Client: The site mixes exposed hydrophobic side chains with charged residues and open backbone groups, so a binder has to cover greasy surface without stranding polar atoms. The target is a response regulator from Alicyclobacillus, possibly just one domain of it.

Target sequence: MIRMLIVDDFIETAESLSQLYSLNKDVEIVGLAQNAEQLWQFLREQEVHFVSLDIEIGHENGLELCQVLHEKYPNIFIVMCSIEATIENIRRATEAGAAYFLAKPISMKVVSEVLLRYSDYKREMNETVSPLTDENIDELLNALK

The starting design is a 71-residue, three-helix minibinder: MKSSRLLRAAIARARISFKQIKSYPGFDEEDYEEFKEIAFNKLYKAIKKTNPDIPEEEAREIAEKILDKIQ

A model of the two together, with the target as the first chain:
């Protein structure tokens, strides 16, 4: 189960996005947060793997919130959403620690793509059989020849 | 050097980010170089956090090698 939290100050937008993600049987929406205070409360009470975070959340700066979220919970997969997808917004979101950036309105095709990227992310994080050793680093470096 | 969940997460995010930006219309060489610098800095930080005693030059070299493989 992908335990997902949606952060958007417009409840109708959060509910619509929740409905789109919930069409996937592997997704559980653990909460809808309209501000940073609600976000932090959910994170204290719930295990969360995936956060959808609006770049404009009322009087709060979503990019600053993303940065703090990423610092506190570095393993959470953060997707930032905005009405405008510009290279500058994608750059700023990436610097803040977002793994992916979406333009509104969000379609089922986009939701499917995001969940595929989350599956890639989870697979990479769960390859823990071998730590990075000198041998593993050498294999990585040799692959570059 | 040891890997960690934190370093693996940073690697995964960088791979995903490069996939997204390569498909973005209007993305030029200068934009790509900026994203490479962002990825480098995040990889470097993750390496230093999981290996605090690693020499800085070695950490930079490893971050560059990882970055070259994942883009």
């Amino acid at each position: 189960m992908i335990r997902m939290l949606i952060v958007d100050d417009f409840i109708e937008t959060a509910e619509s996005l929740s409905q789109l993600y919930s069409l996937n049987k592997d997704v559980e929406i653990v909460g809808l947060a309209q501000n940073a205070e609600q976000l932090w409360q959910f994170l204290r009470e719930q295990e969360v793997h995936f956060v959808s975070l609006d770049i404009e959340i009322g009087h709060e700066n979503g990019l600053e919130l993303c940065q703090v979220l990423h610092e506190k919970y570095p393993n959470i997969f953060i997707v930032m959403c905005s009405i405008e997808a510009t290279i500058e917004n994608i750059r700023r979101a990436t610097e803040a620690g977002a793994a992916y950036f979406l333009a509104k309105p969000i379609s089922m095709k986009v939701v499917s793509e995001v969940l595929l990227r989350y599956s890639d992310y989870k697979r990479e994080m769960n390859e823990t059989v071998s730590p990075l050793t000198d041998e593993n680093i050498d294999e990585l470096l040799n692959a570059l020849k | 050097m040891k890997s960690s969940r934190l370093l693996r997460a940073a690697i995964a995010r960088a791979r995903i980010s490069f996939k997204q930006i390569k498909s973005y219309p209007g993305f030029d060489e200068e934009d790509y170089e900026e994203f490479k610098e962002i990825a480098f800095n995040k990889l470097y930080k993750a390496i230093k956090k999981t290996n605090p005693d690693i020499p800085e030059e070695e950490a930079r070299e490893i971050a560059e090698k990882i970055l070259d493989k994942i883009q």

What are its variants judged on?

Consultant: Every structure and outcome is computed rather than measured, and each effect comes from comparing predicted interfaces. Each trial is made from the best design so far and compared with it.

Client: What does K2H/S3T/F35Y/I66R do to the binder?

Consultant: It is computed to be strongly unfavorable. Binder Phe35, in helix 2, lies against target Ile87's neighbors Ile90, Arg91 and Thr94, whereas tyrosine keeps only Thr94. Position 66 loses target Leu140, and the pose shifts. Polar groups may suit these hydrophobic contacts poorly.

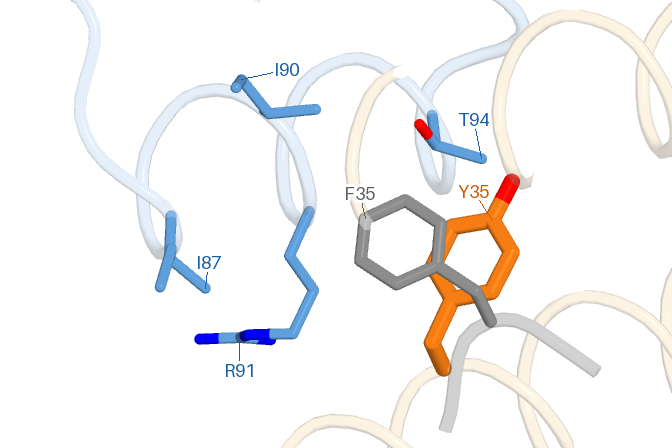
F35Y near target Ile90, Arg91 and Thr94, with the old side chain gray, the new one orange and target residues blue. Dashes in these pictures mark polar contacts in a single prediction; the text follows the consensus of the predictions, so the two can differ.

Client: And K2L/F35I?

Consultant: The pair is computed to be neutral. Binder position 2 makes no lasting contact either way, and Ile35 only grazes target Arg91 and Thr94, so the ring appears dispensable here.

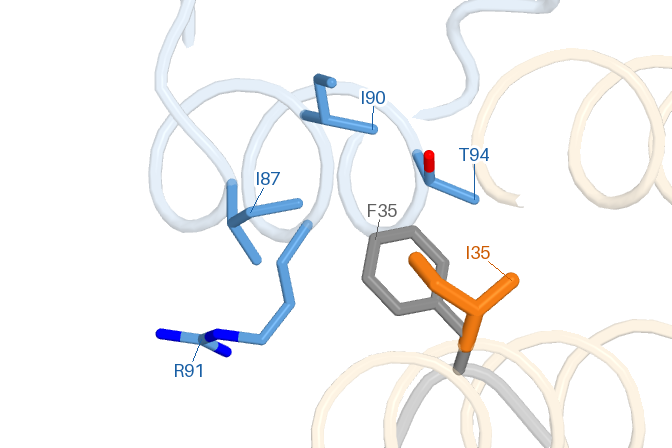
F35I beside target Ile90, Arg91 and Thr94.

Client: What about P25A/F35I/I66T/K69A?

Consultant: This is expected to be a weaker binder. In helix 3, the smaller, polar Thr66 gives up target Leu140. Since F35I is tolerated in the previous trial, the other substitutions or their combination probably carry the cost.

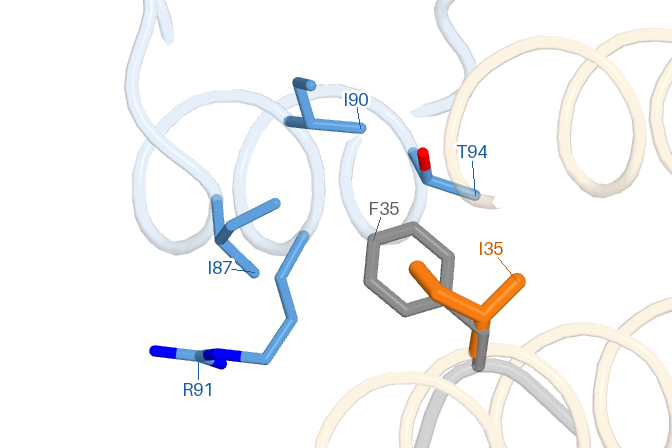
F35I with target Ile87, Ile90, Arg91 and Thr94.

Client: How does R5N/L7A/K42Y/K69R fare?

Consultant: A much weaker binder is expected. Binder position 42 trades a hydrogen bond to the target's Glu95 backbone for one to His70, and the shortened helix 1 residues loosen their hold on target Met125 and Leu132. A new salt bridge from binder Arg69 to target Asp138 evidently does not compensate.

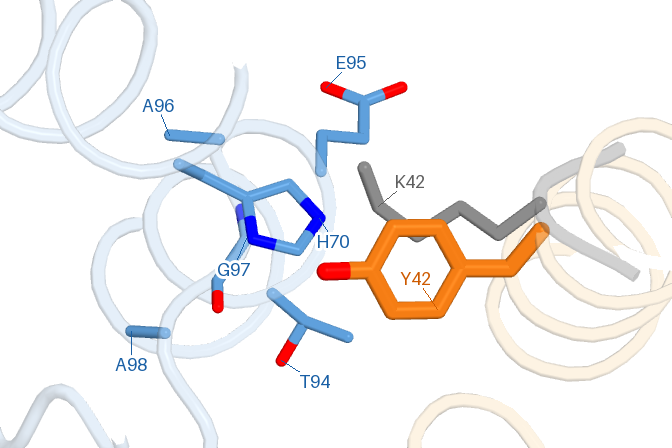
K42Y near target His70, Thr94 and Glu95.

Client: And M1S/S17N/K42N/I66F?

Consultant: That is computed to be favorable and becomes the best design so far. Where serine hardly reaches, binder Asn17 hydrogen-bonds to the backbone of target Ala98 and Ala99. Binder Asn42 bonds to the target backbone at Thr94 instead of Glu95, and Phe66 covers target Leu141 as well as Leu140. Amides suit exposed backbone because they both donate and accept hydrogen bonds, but no single substitution can be credited.

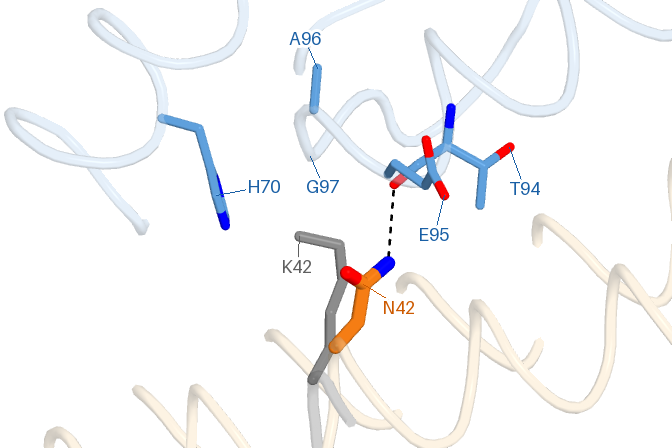
K42N beside target His70, Thr94 and Glu95.

Client: What comes of R15M/Q20E/N42T/K69R?

Consultant: It is computed to be very unfavorable. Binder Glu20 keeps glutamine's contacts and Met15 meets target Glu124, but Thr42 loses the bond to target Thr94. Binder residues 5, 13 and 17 each lose a hydrogen bond too, suggesting a disrupted polar network.

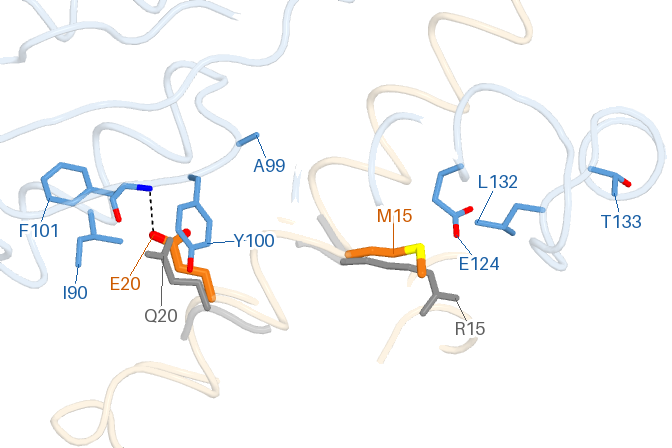
Q20E and R15M with target Tyr100, Phe101 and Glu124.

Client: And A9M/K69L?

Consultant: The variant is expected to bind more weakly. Binder Ala9 nestles against target Tyr121 and Met125. Methionine also reaches target Asn75, but binder Arg5 and Arg8 each lose a contact, perhaps through crowding. Position 69 stays marginal.

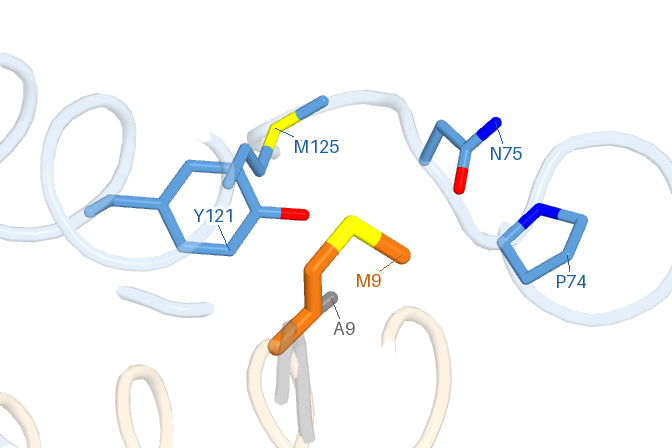
A9M among target Asn75, Tyr121 and Met125.

Client: What about A9Q/G26A/D31A/N42Q?

Consultant: This too is computed to be unfavorable. Binder Gln9 bonds to target Asn75 but leaves Tyr121, Ala31 cannot keep aspartate's salt bridge to target Arg91, and binder Arg13 loses two hydrogen bonds. Gln42 still reaches the target backbone. Both larger residues at position 9 accompany losses, hinting that it should stay small.

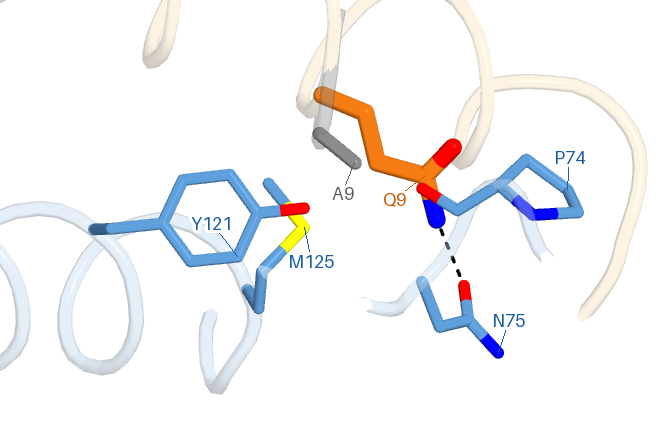
A9Q among target Pro74, Asn75 and Tyr121.

Client: How does L6I/D31I do?

Consultant: It is expected to be a stronger binder and is carried forward as the best design so far. Binder Ile6 rests on target Pro74, as leucine does. Ile31 gives up the salt bridge but stays on target Ile87, where binder Tyr24 and Phe35 gain contacts. A nonpolar neighbor may suit that patch better, though neither substitution is isolated.

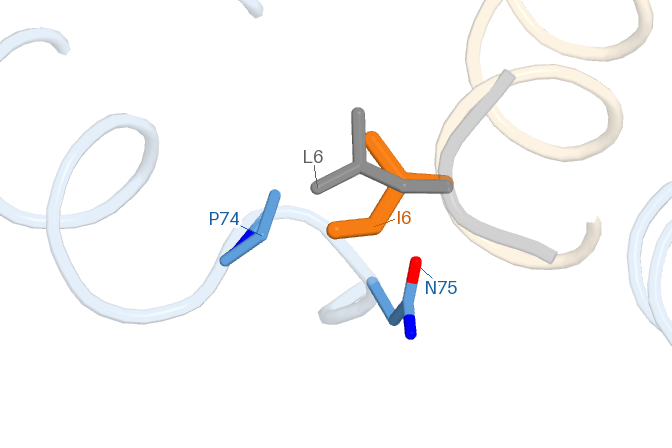
L6I beside target Pro74 and Asn75.

Client: And S4N/E34I/I38K/N51L?

Consultant: That is computed to be severely unfavorable, and no reliable binding arrangement emerges. It removes binder Glu34's salt bridge to target Arg91 and replaces Ile38, which lies on that same arginine, with a positive charge. Repulsion is a plausible cause.

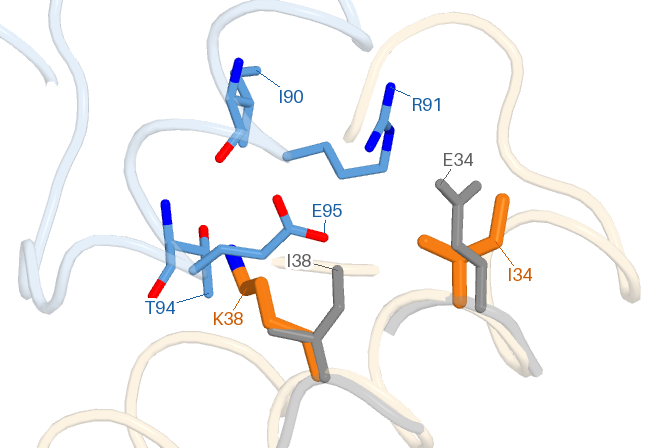
I38K and E34I laid onto the earlier design's pose, near target Arg91, Thr94 and Glu95.

Client: What does I21V/N42D give?

Consultant: A weaker binder is expected. The shorter Val21 largely withdraws from target Ile87, and Asp42 loses the bond to the target's Thr94 backbone. Aspartate cannot donate a hydrogen bond to a carbonyl, which may explain that loss.

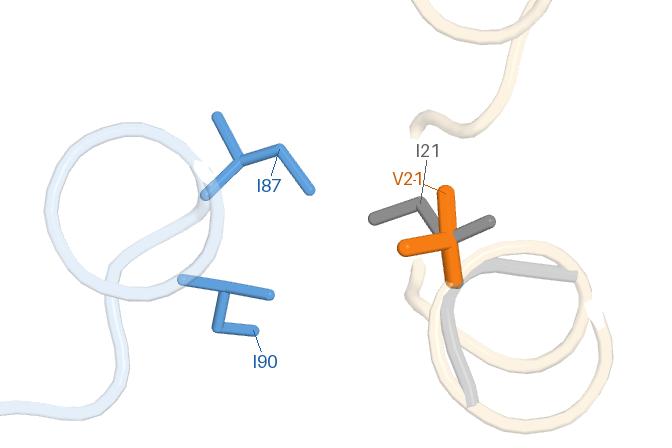
I21V near target Ile87 and Ile90.

Client: And R5N/E34Y/N51V/I62W?

Consultant: The set is computed to be unfavorable. Binder Trp62 reaches target Ile137 and Leu141, but positions 51 and 62 both leave target Leu144. The salt bridge to target Arg91 and the hydrogen bond to Asn126 also go, possibly outweighing the new packing.

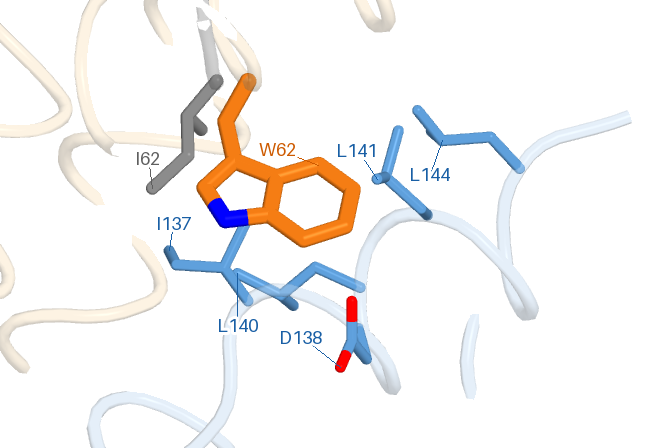
I62W with target Ile137, Leu141 and Leu144.

Client: What about R5E/N17S?

Consultant: Predicted binding is essentially unchanged, although binder position 17 loses its backbone hydrogen bonds and position 5 loses target Asn126. The contacts do not explain this tolerance, and it cautions against crediting Asn17 for the earlier gain.

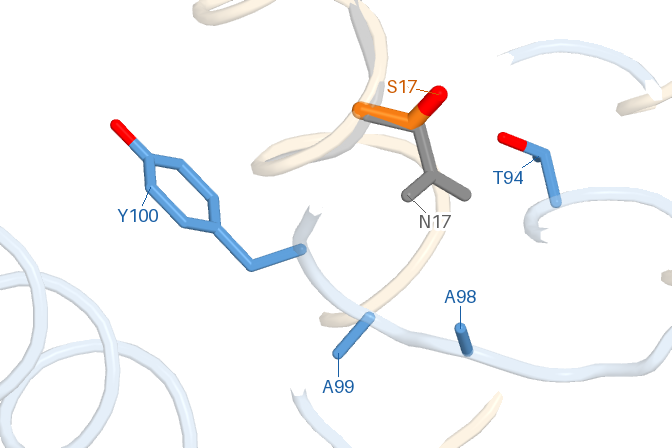
N17S near target Thr94, Ala98 and Ala99.

Client: And Q20E/F66I?

Consultant: This is computed to be neutral. The pose shifts, and binder Glu20 exchanges a bond to the target's Phe101 backbone for one to Tyr100 and a salt bridge with Arg117. Position 66 moves from target Ile137 and Leu140 to Leu144. The trades may cancel.

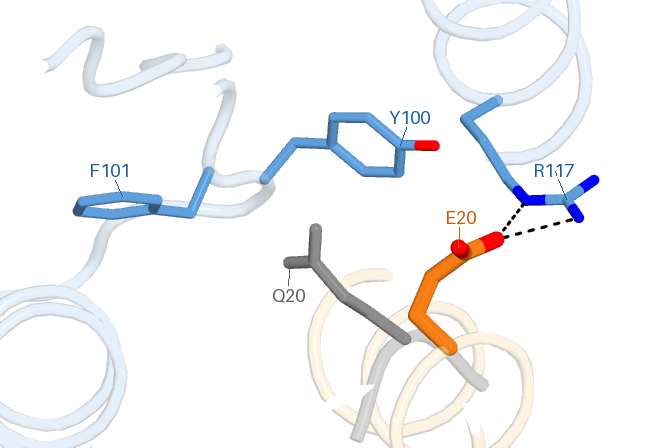
Q20E beside target Tyr100, Phe101 and Arg117.

Client: How about R5E/F66I?

Consultant: It is expected to bind about equally well. Binder Glu5 still leans on target Met125, while Ile66 has no stable partner, so the ring at 66 seems unnecessary in this background.

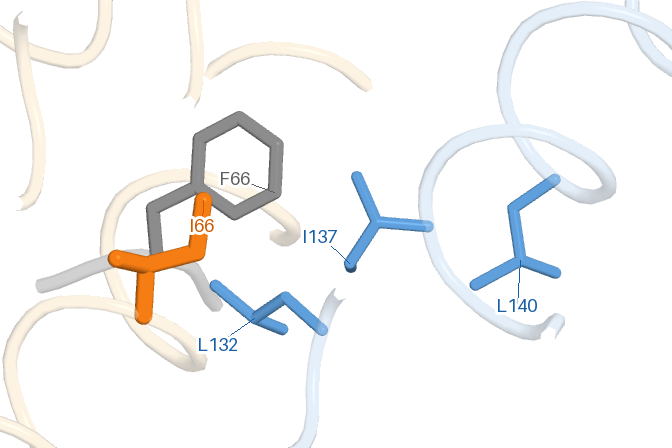
F66I near target Leu132, Ile137 and Leu140.

Client: And A12G/R13P/N17D/Q20L?

Consultant: A far weaker binder is expected, with no dependable pose. The original residues form helix 1's contact face, touching target Pro74, Ala99, Tyr100 and Tyr121. Glycine next to proline probably destabilizes the helix as well as removing contacts.

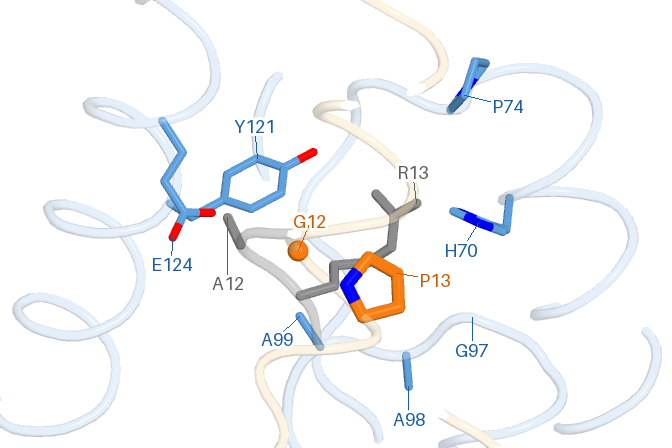
R13P and A12G laid onto the earlier design's pose, near target Pro74, Ala99 and Tyr121.

Client: What happens with I6L/N42P?

Consultant: It is computed to be highly unfavorable. Binder Leu6 keeps target Pro74, but Pro42 loses target Thr94, and binder Lys49 loses target Glu71 and Pro74. Proline distorting helix 2 is the likelier cause, although the return to leucine may contribute.

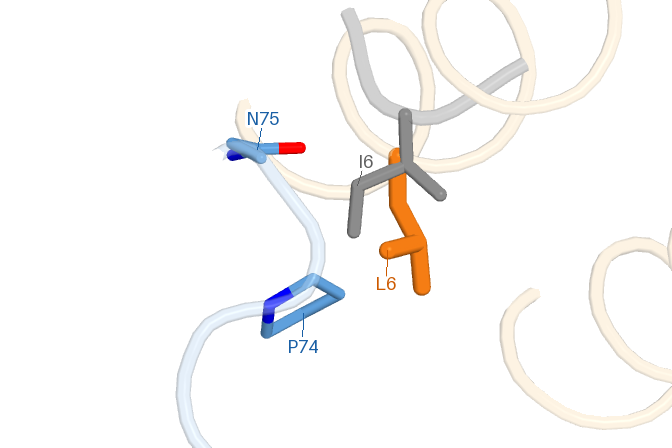
I6L beside target Pro74 and Asn75.

Client: And S4V/R8Y?

Consultant: No real change is predicted. Binder Tyr8 loses arginine's bond to the target's Glu127 backbone but adds packing against Glu127 and Ile137, perhaps an even exchange. Position 4 contributes little contact either way.

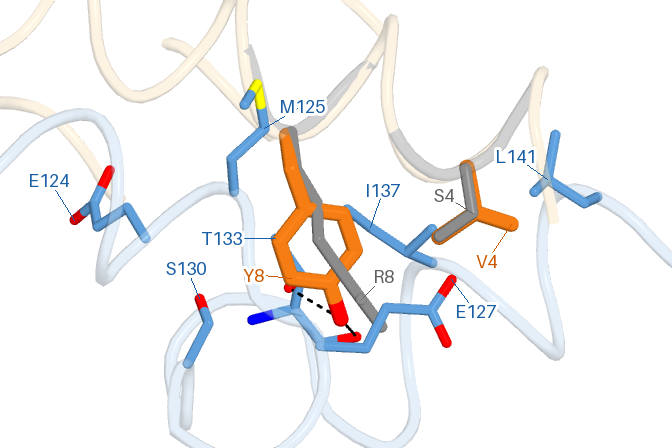
R8Y and S4V with target Glu124, Met125, Glu127 and Ile137.

Client: What about R5W/A12M/N17F/N51W?

Consultant: This is expected to be a much weaker binder. Binder Met12 and Phe17 touch more of the target, but hydrogen bonds from positions 5 and 17 vanish and the pose shifts. Since R5E/N17S loses those bonds harmlessly, excess bulk is the more plausible problem.

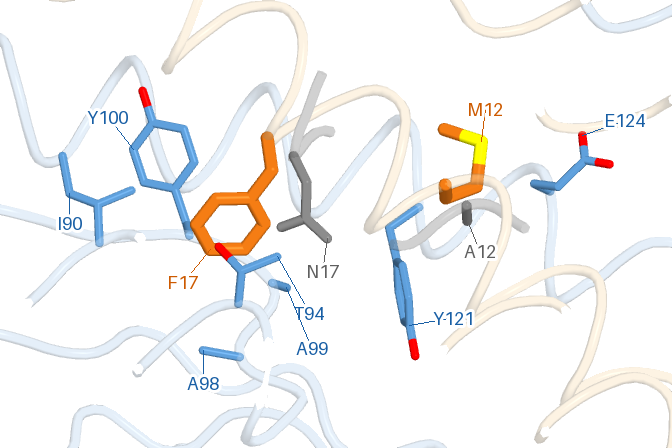
N17F and A12M with target Thr94, Tyr100, Tyr121 and Glu124.

Client: Which design is best overall?

Consultant: The one carrying M1S/L6I/S17N/D31I/K42N/I66F, which has a confidently predicted interface and is expected to be a far stronger binder than the start.

Its sequence: SKSSRILRAAIARARINFKQIKSYPGFDEEIYEEFKEIAFNNLYKAIKKTNPDIPEEEAREIAEKFLDKIQ

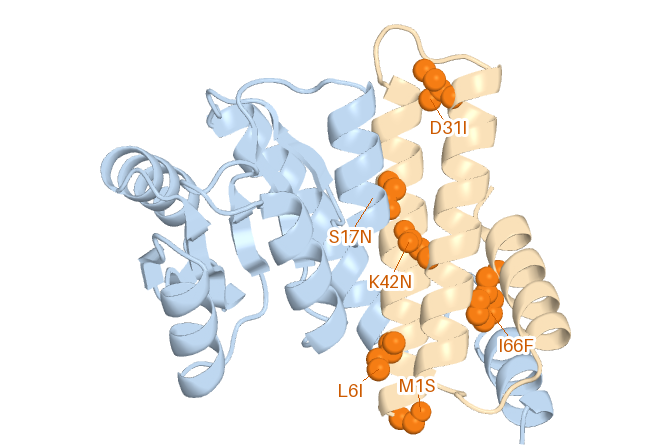
The final complex, with the target pale blue, the binder pale orange and side chains that differ from the start as orange spheres.

Client: So what does this target want from a binder?

Consultant: The predictions favor an intact helix 1, with small residues at 9 and 12 against target Tyr121, Arg13 bonding to target Pro74 and Tyr121, and a hydrophobic Ile16 on target Phe77 and Tyr100. They favor nonpolar side chains at binder positions 21, 31, 35 and 38 over the target helix running from Ile87 to Glu95, and isoleucine at 6 on target Pro74. Among polar contacts, they favor binder Glu34 opposite target Arg91, and Asn42 at the target's Thr94 backbone. Binder positions 5, 8, 17, 20 and 66 tolerate some change.

They disfavor proline within the helices, bulk at 9, 12 and 17, and positive charge facing target Arg91. Because the substitutions come in groups, each of these preferences remains an inference.